# Shaping a nanobody against the GTP-binding protein Era

Our target is a Rhodobacterales sequence annotated as the GTP-binding protein Era, possibly a single domain. The site centres on a loop bearing a leucine and a methionine.

Here is the target: MAARLTTDLWVRAYLKRLELANIPGYVTAHGQQSSGAVLVKCARLDGTAQSYERRIDLMTGASAWMLLHDGPEAEVDASIAKQRSFDPDLWVIEIESRDGRTLLDEEGLSD

And here is our starting nanobody: QWQLVESGGGLVQAGGSLRLSCTASGFIFSLLTFGWYRQTAGNEREWVAAISAGGETKYADSVKGRFTISRDNAKNTVYLQMNSLKPEDTAVYYCAASYSRGEDPGYYKVYWGQGTPVTVSS

Computed backbone of the complex, before any changes:
Amino acid sequence: MAARLTTDLWVRAYLKRLELANIPGYVTAHGQQSSGAVLVKCARLDGTAQSYERRIDLMTGASAWMLLHDGPEAEVDASIAKQRSFDPDLWVIEIESRDGRTLLDEEGLSD
Amino acid sequence: QWQLVESGGGLVQAGGSLRLSCTASGFIFSLLTFGWYRQTAGNEREWVAAISAGGETKYADSVKGRFTISRDNAKNTVYLQMNSLKPEDTAVYYCAASYSRGEDPGYYKVYWGQGTPVTVSS
Repeated sequence: MAARLTTDLWVRAYLKRLELANIPGYVTAHGQQSSGAVLVKCARLDGTAQSYERRIDLMTGASAWMLLHDGPEAEVDASIAKQRSFDPDLWVIEIESRDGRTLLDEEGLSD
Repeated sequence: QWQLVESGGGLVQAGGSLRLSCTASGFIFSLLTFGWYRQTAGNEREWVAAISAGGETKYADSVKGRFTISRDNAKNTVYLQMNSLKPEDTAVYYCAASYSRGEDPGYYKVYWGQGTPVTVSS
């Protein structure tokens, strides 16, 4: 059984995967290093964006990325800022992906 | 504000039994799904068992037939009855709670307790 990474290590691995796929990605808010939650903002570079948060299904122990918001980038940014005001431990990763690819469905990142 | 408090851990010989409790306050208890996780040094938390708000239960293969999760909504408490304990069950056990999956699709958060240590000696 593979060990689950601390949040900061997961973030570093994600950024490396993005780099290898030529998707620009940045940490725009640092959260709690070992156990902070992660939110990914996908900026489509057409004035729209999406935000994703990993959630746990306690009935199976599985994790899945859930689309929280999809719409004008300014509205997604406002939603993220509000969420950060309630959870200062939250990591925010912003990626620039015109086609909406996030790699979050790939093995090793989806859970 | 809210609390999840685990209790009932301790030292027990292999083959023995323990009952863990998790008391929740500051929640709408009847709407919560609960899970038990366990963690050994140097490893991530391992999912062990869960009980939905409606009472459906599920178990990891490693504990099926030995562990039973239950809930008492009147006492705001979830239990993990652990029978036929083995040394490999040694871990810190954590209670986890969330409002039912899909009940609030715009928001989903897991609340964790502080853990209760269990040691099973041979």

Every structure and outcome here is computed, so treat each as a plausible guess rather than a measurement. Numbering runs sequentially along each chain, not by an antibody scheme.

Initially, all three CDRs and the neighbouring framework gather around target Leu58 and Met59. Each candidate modifies the incumbent, our best design so far, and is compared with it.

## Gly106Leu

We begin in CDR3, where Gly106 has no steady target contact. Predicted binding after Gly106Leu is stronger, so we keep it. The leucine only grazes target Phe86, the pose shifts, and binder Glu44 loses its salt bridge to target Arg4. These contacts hardly explain the gain.

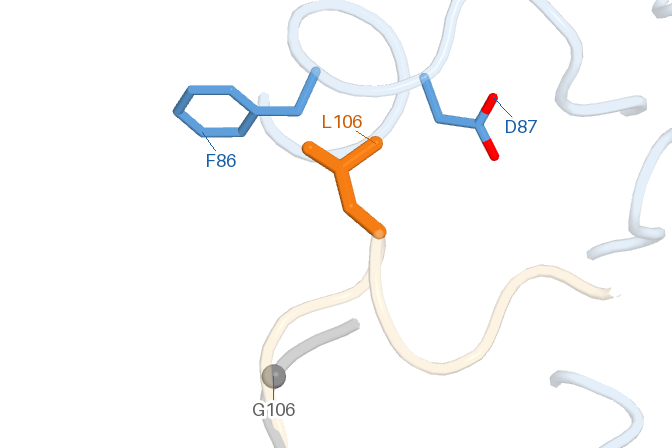
Gly106Leu, with the old binder overlaid on the new pose: old residue gray, new orange, and target Phe86 and Asp87 blue. These views use one predicted model apiece and draw its polar contacts as dashes; the text goes by what most predictions agree on, which may be fewer bonds.

## Tyr108Ala

Tyr108, in CDR3, rests against target Arg55. With Tyr108Ala present, the binder's modelled hold stays about the same, and the incumbent stands. Alanine skims target Glu53 and Arg55 in a shifted pose, where binder Glu44 reaches target Ala3, perhaps compensating for the missing ring.

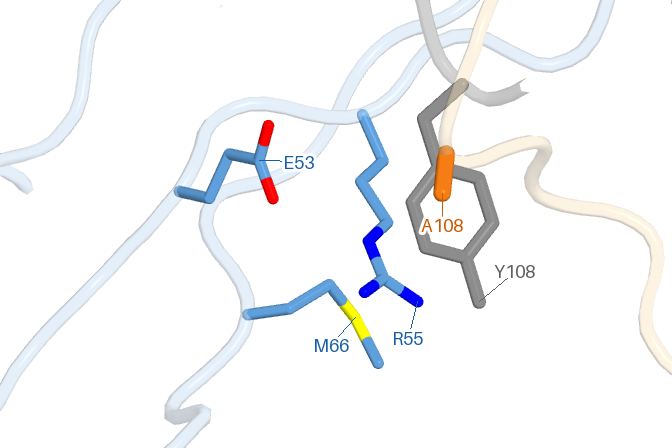
Tyr108Ala beside target Glu53, Arg55 and Met66.

## Ser98Val

Ser98, also in CDR3, lies against target Leu58. For Ser98Val, predicted affinity improves, giving a new incumbent. Valine keeps that contact and probably suits a greasy neighbour better. The pose shifts too: binder Pro105 gains a backbone hydrogen bond to target Arg55, while binder Leu106 and Tyr107 meet target Leu68 and Lys82, respectively.

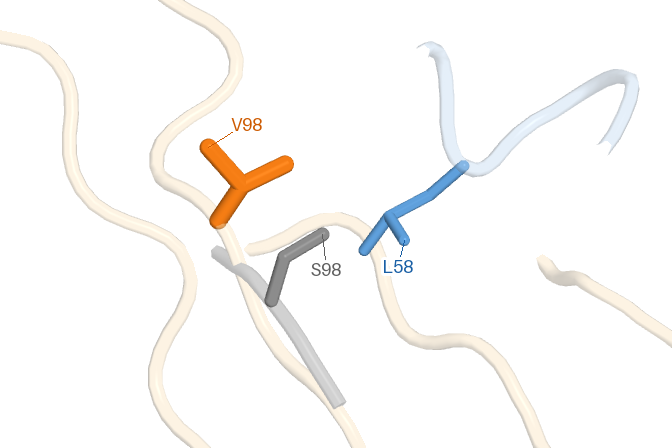
Ser98Val beside target Leu58.

## Tyr108Gly

Binder Tyr108 now both touches target Arg55 and hydrogen-bonds to the backbone of target Ile56. Once Tyr108Gly is introduced, the modelled interaction weakens, so tyrosine stays. Glycine scarcely reaches Arg55 and loses the bond. Alanine's earlier tolerance may reflect a pose in which tyrosine lacks that bond anyway.

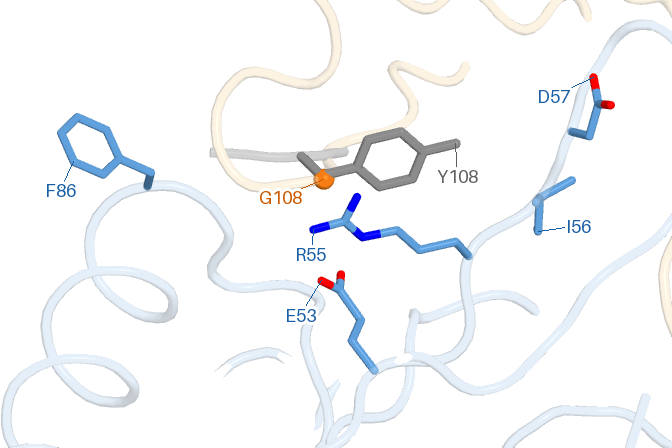
Tyr108Gly near target Arg55 and Ile56.

## Val110Phe

Val110, in CDR3, brushes target Leu58. Val110Phe is predicted to be unfavorable for binding, and we drop it. The ring presses on target Ile56 and Leu58, but binder Leu106 leaves target Leu68. Bulk here may disturb packing elsewhere.

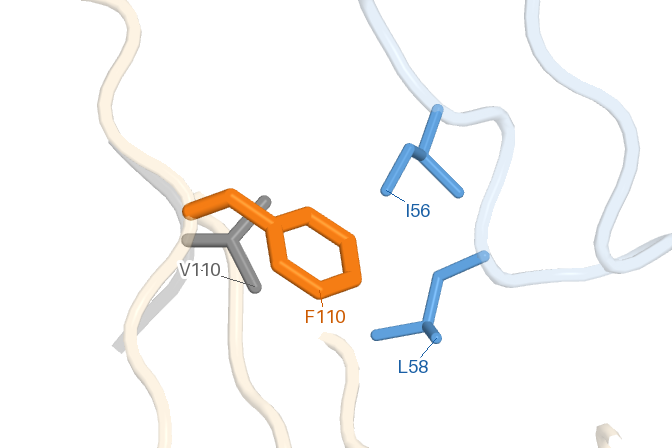
Val110Phe beside target Ile56 and Leu58.

## Leu106Glu and Lys109Arg

In CDR3, Leu106 contacts target Leu68 and Ser79, while Lys109 forms salt bridges with target Asp87 and Asp89. The complex bearing Leu106Glu and Lys109Arg is expected to be looser, so neither is kept. Arginine preserves both bridges, but glutamate merely grazes target Arg55 and Gln83, and binder Tyr108 loses its hydrogen bond. Lost packing may be responsible, though we cannot separate the changes.

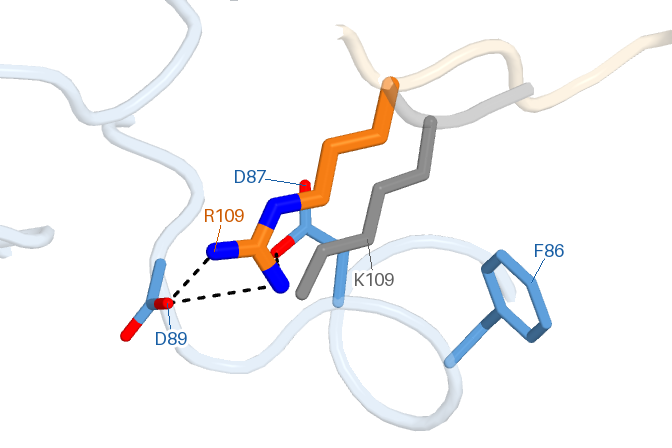
Lys109Arg beside target Phe86, Asp87 and Asp89.

## Tyr108Arg

Back to binder Tyr108 and its target partners, Arg55 and Ile56. Computed binding after Tyr108Arg is weaker, and the incumbent remains. The hydrogen bond disappears, and the new positive charge sits near Arg55, which probably repels it.

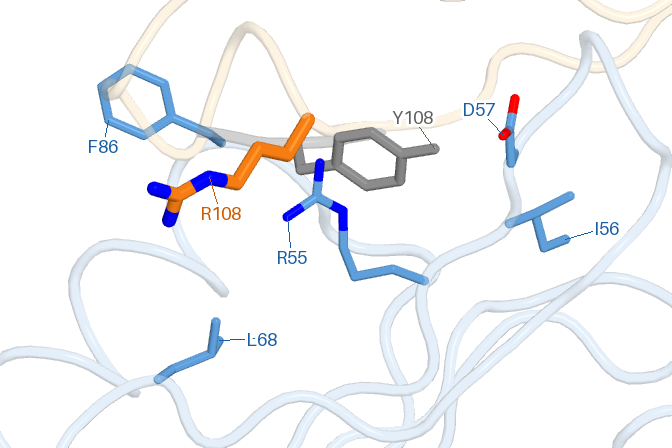
Tyr108Arg near target Arg55, Ile56 and Asp57.

## Ala50Trp

Ala50, in CDR2, nestles against target Met59. With Ala50Trp in place, the predicted hold loosens greatly, and we discard it. No reliable pose emerges, so we can only suspect that tryptophan is too large.

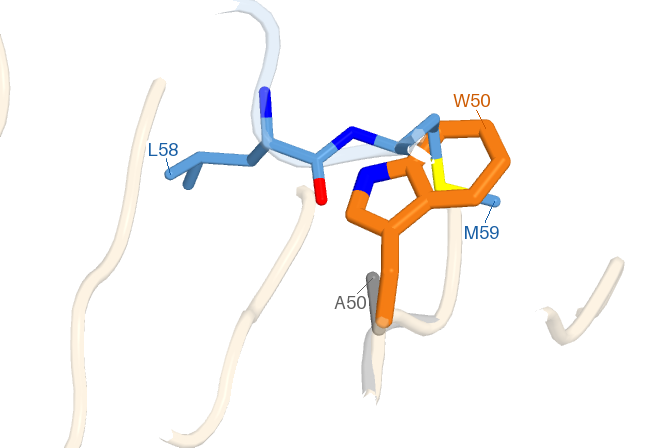
Ala50Trp overlaid on the earlier design's pose, beside target Leu58 and Met59.

## Leu106Thr

Binder Leu106 still touches target Leu68 and Ser79. For Leu106Thr, computed affinity is about level, so leucine stays. Threonine settles against target Lys82 and Gln83, apparently trading one patch for a comparable, more polar one.

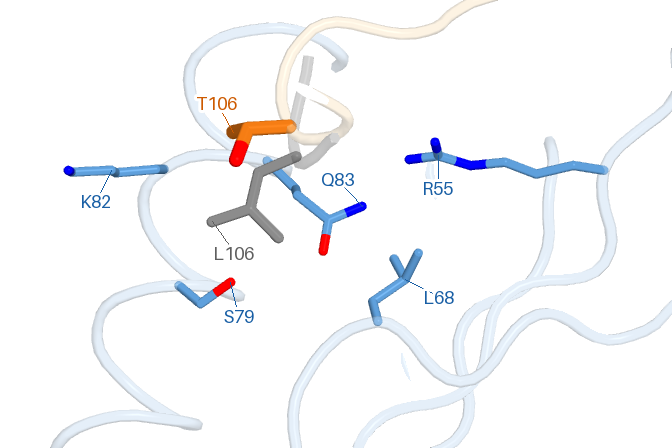
Leu106Thr among target Leu68, Ser79, Lys82 and Gln83.

## Leu31Gly

Leu31, in CDR1, makes no lasting target contact. Once Leu31Gly is introduced, the predicted interaction strengthens, and we carry it forward. Glycine makes none either, yet binder Thr33, Val98 and Tyr99 gain packing with target Leu58, Ile56 and Phe86, respectively, while some other contacts lapse. The effect seems indirect, perhaps through loops resettling.

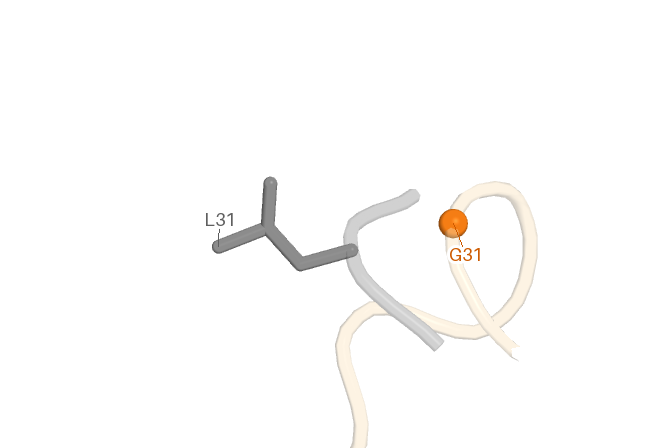
Leu31Gly, with no target residue close enough to draw.

## Pro105Ala and Tyr108Phe

In CDR3, Pro105 bonds through its backbone to target Arg55, and Tyr108 bonds to target Ile56. Together, Pro105Ala and Tyr108Phe are predicted to be strongly unfavorable, and both are dropped. Phenylalanine still leans on Arg55, but both hydrogen bonds vanish. Losing proline's rigidity, tyrosine's hydroxyl or both could explain it.

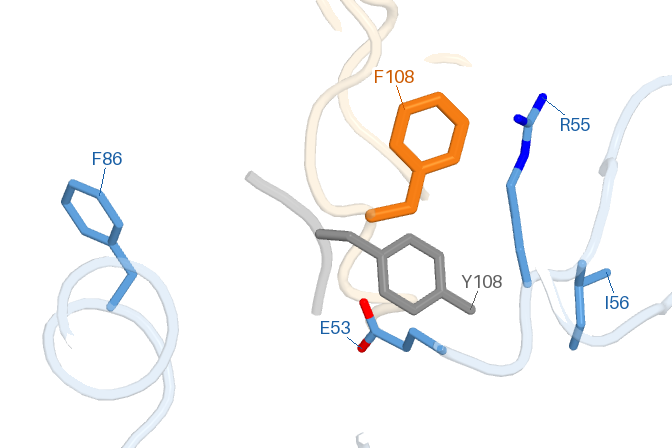
Tyr108Phe near target Arg55, Ile56 and Phe86.

## Lys58Asn and Gly102Pro

Lys58, in CDR2, touches target Met59, while Gly102, in CDR3, has no steady target partner. The complex bearing Lys58Asn and Gly102Pro is expected to be tighter, and this candidate becomes the incumbent. Asparagine keeps the contact and hydrogen-bonds to Met59's backbone, and binder Trp47 regains its packing there. Proline has no steady contact but might stiffen its loop, so neither change gets sole credit.

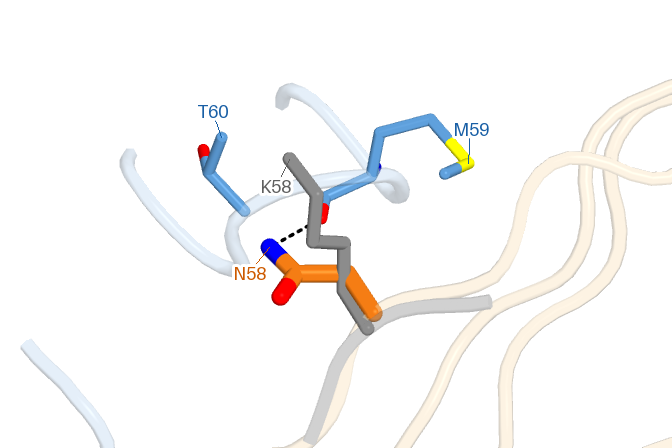
Lys58Asn beside target Met59 and Thr60.

## Ala97Tyr

Ala97, in CDR3, only just reaches target Leu58. Predicted binding after Ala97Tyr is about the same, so alanine stays. Tyrosine's contact is equally faint, suggesting that its bulk points away from the interface.

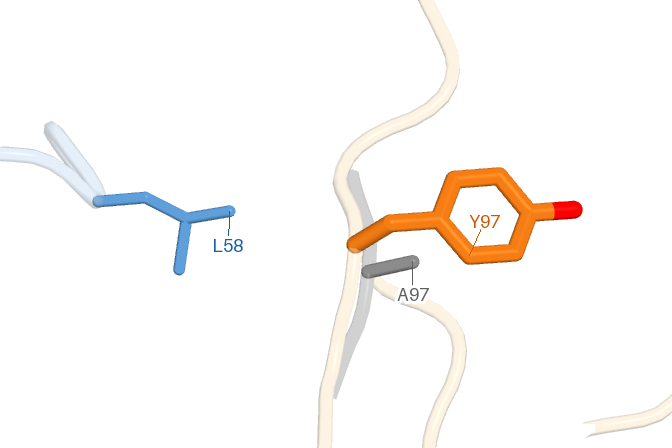
Ala97Tyr near target Leu58.

## Tyr99Leu

Tyr99, in CDR3, lies against target Phe86. With Tyr99Leu present, the modelled hold loosens, and we keep tyrosine. Leucine also meets Phe86, so contacts alone give no explanation, though an aromatic partner may suit that ring better.

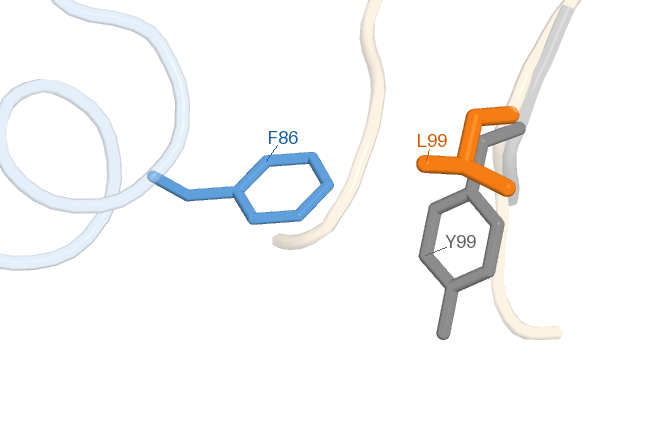
Tyr99Leu beside target Phe86.

## Gly35Ile

Gly35, in CDR1, lightly touches target Leu58. For Gly35Ile, predicted affinity declines sharply, and glycine stays. Isoleucine gains packing on Leu58, but binder Tyr37 loses it, and binder Thr33 and Ser52 lose target Met59. The side chain probably takes space that the target loop needs.

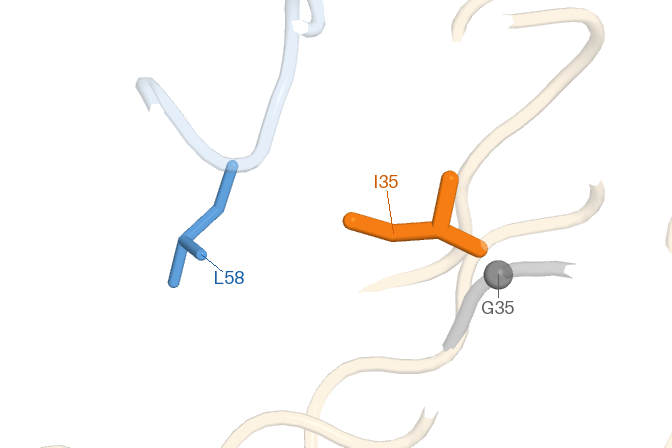
Gly35Ile beside target Leu58.

## Ala50Tyr

We return to binder Ala50, against target Met59. Once Ala50Tyr is introduced, the computed interaction weakens greatly, so alanine stays. Tyrosine touches target Leu58 and Met59, but binder Thr33 and Ser52 lose that methionine. As with tryptophan, crowding is the likely cause.

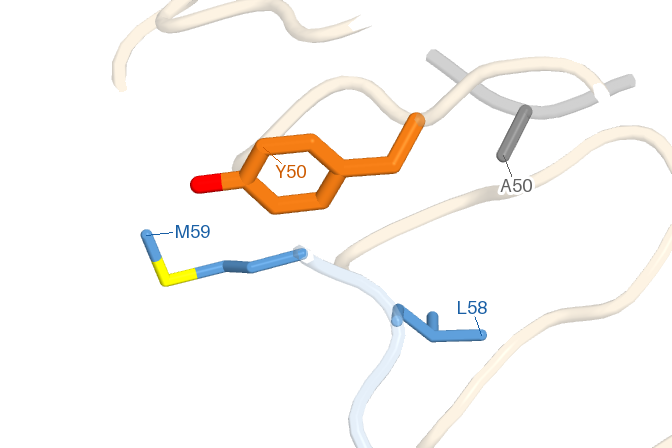
Ala50Tyr beside target Leu58 and Met59.

## The resulting design

The best design carries Leu31Gly, Lys58Asn, Ser98Val, Gly102Pro and Gly106Leu. It is predicted to bind far better than the start, with a confidently modelled interface.

Here is its sequence: QWQLVESGGGLVQAGGSLRLSCTASGFIFSGLTFGWYRQTAGNEREWVAAISAGGETNYADSVKGRFTISRDNAKNTVYLQMNSLKPEDTAVYYCAAVYSRPEDPLYYKVYWGQGTPVTVSS

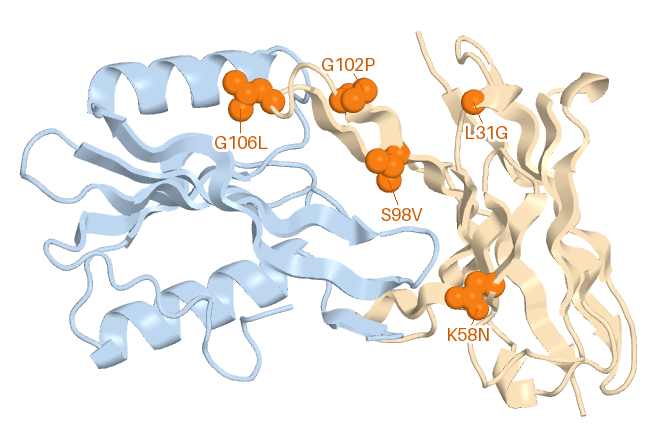
The whole complex, with the target pale blue, the binder pale orange and the changed side chains as orange spheres.

## What this target wants

The predictions favor a cradle for target Leu58 and Met59, lined by binder Thr33, Tyr37, Trp47, Ser52 and a hydrophobic Val98, with positions 35 and 50 kept small. Binder Asn58 adds a hydrogen bond, though its benefit is seen only alongside Pro102. Framework residues 43 to 46, untested here, hold the target's N-terminal stretch.

Along CDR3, they favor aromatic Tyr99 against target Phe86, Pro105 and Tyr108 bonding to target Arg55 and Ile56, and a positive residue at 109 facing target Asp87 and Asp89. Binder position 106 accepts leucine or threonine, and glycine at 31 seems to help from a distance.

They disfavor bulk at binder positions 35, 50 and 110, and glycine or a positive charge at 108. A larger side chain can touch more of the target and still lower predicted affinity when other residues lose their grip.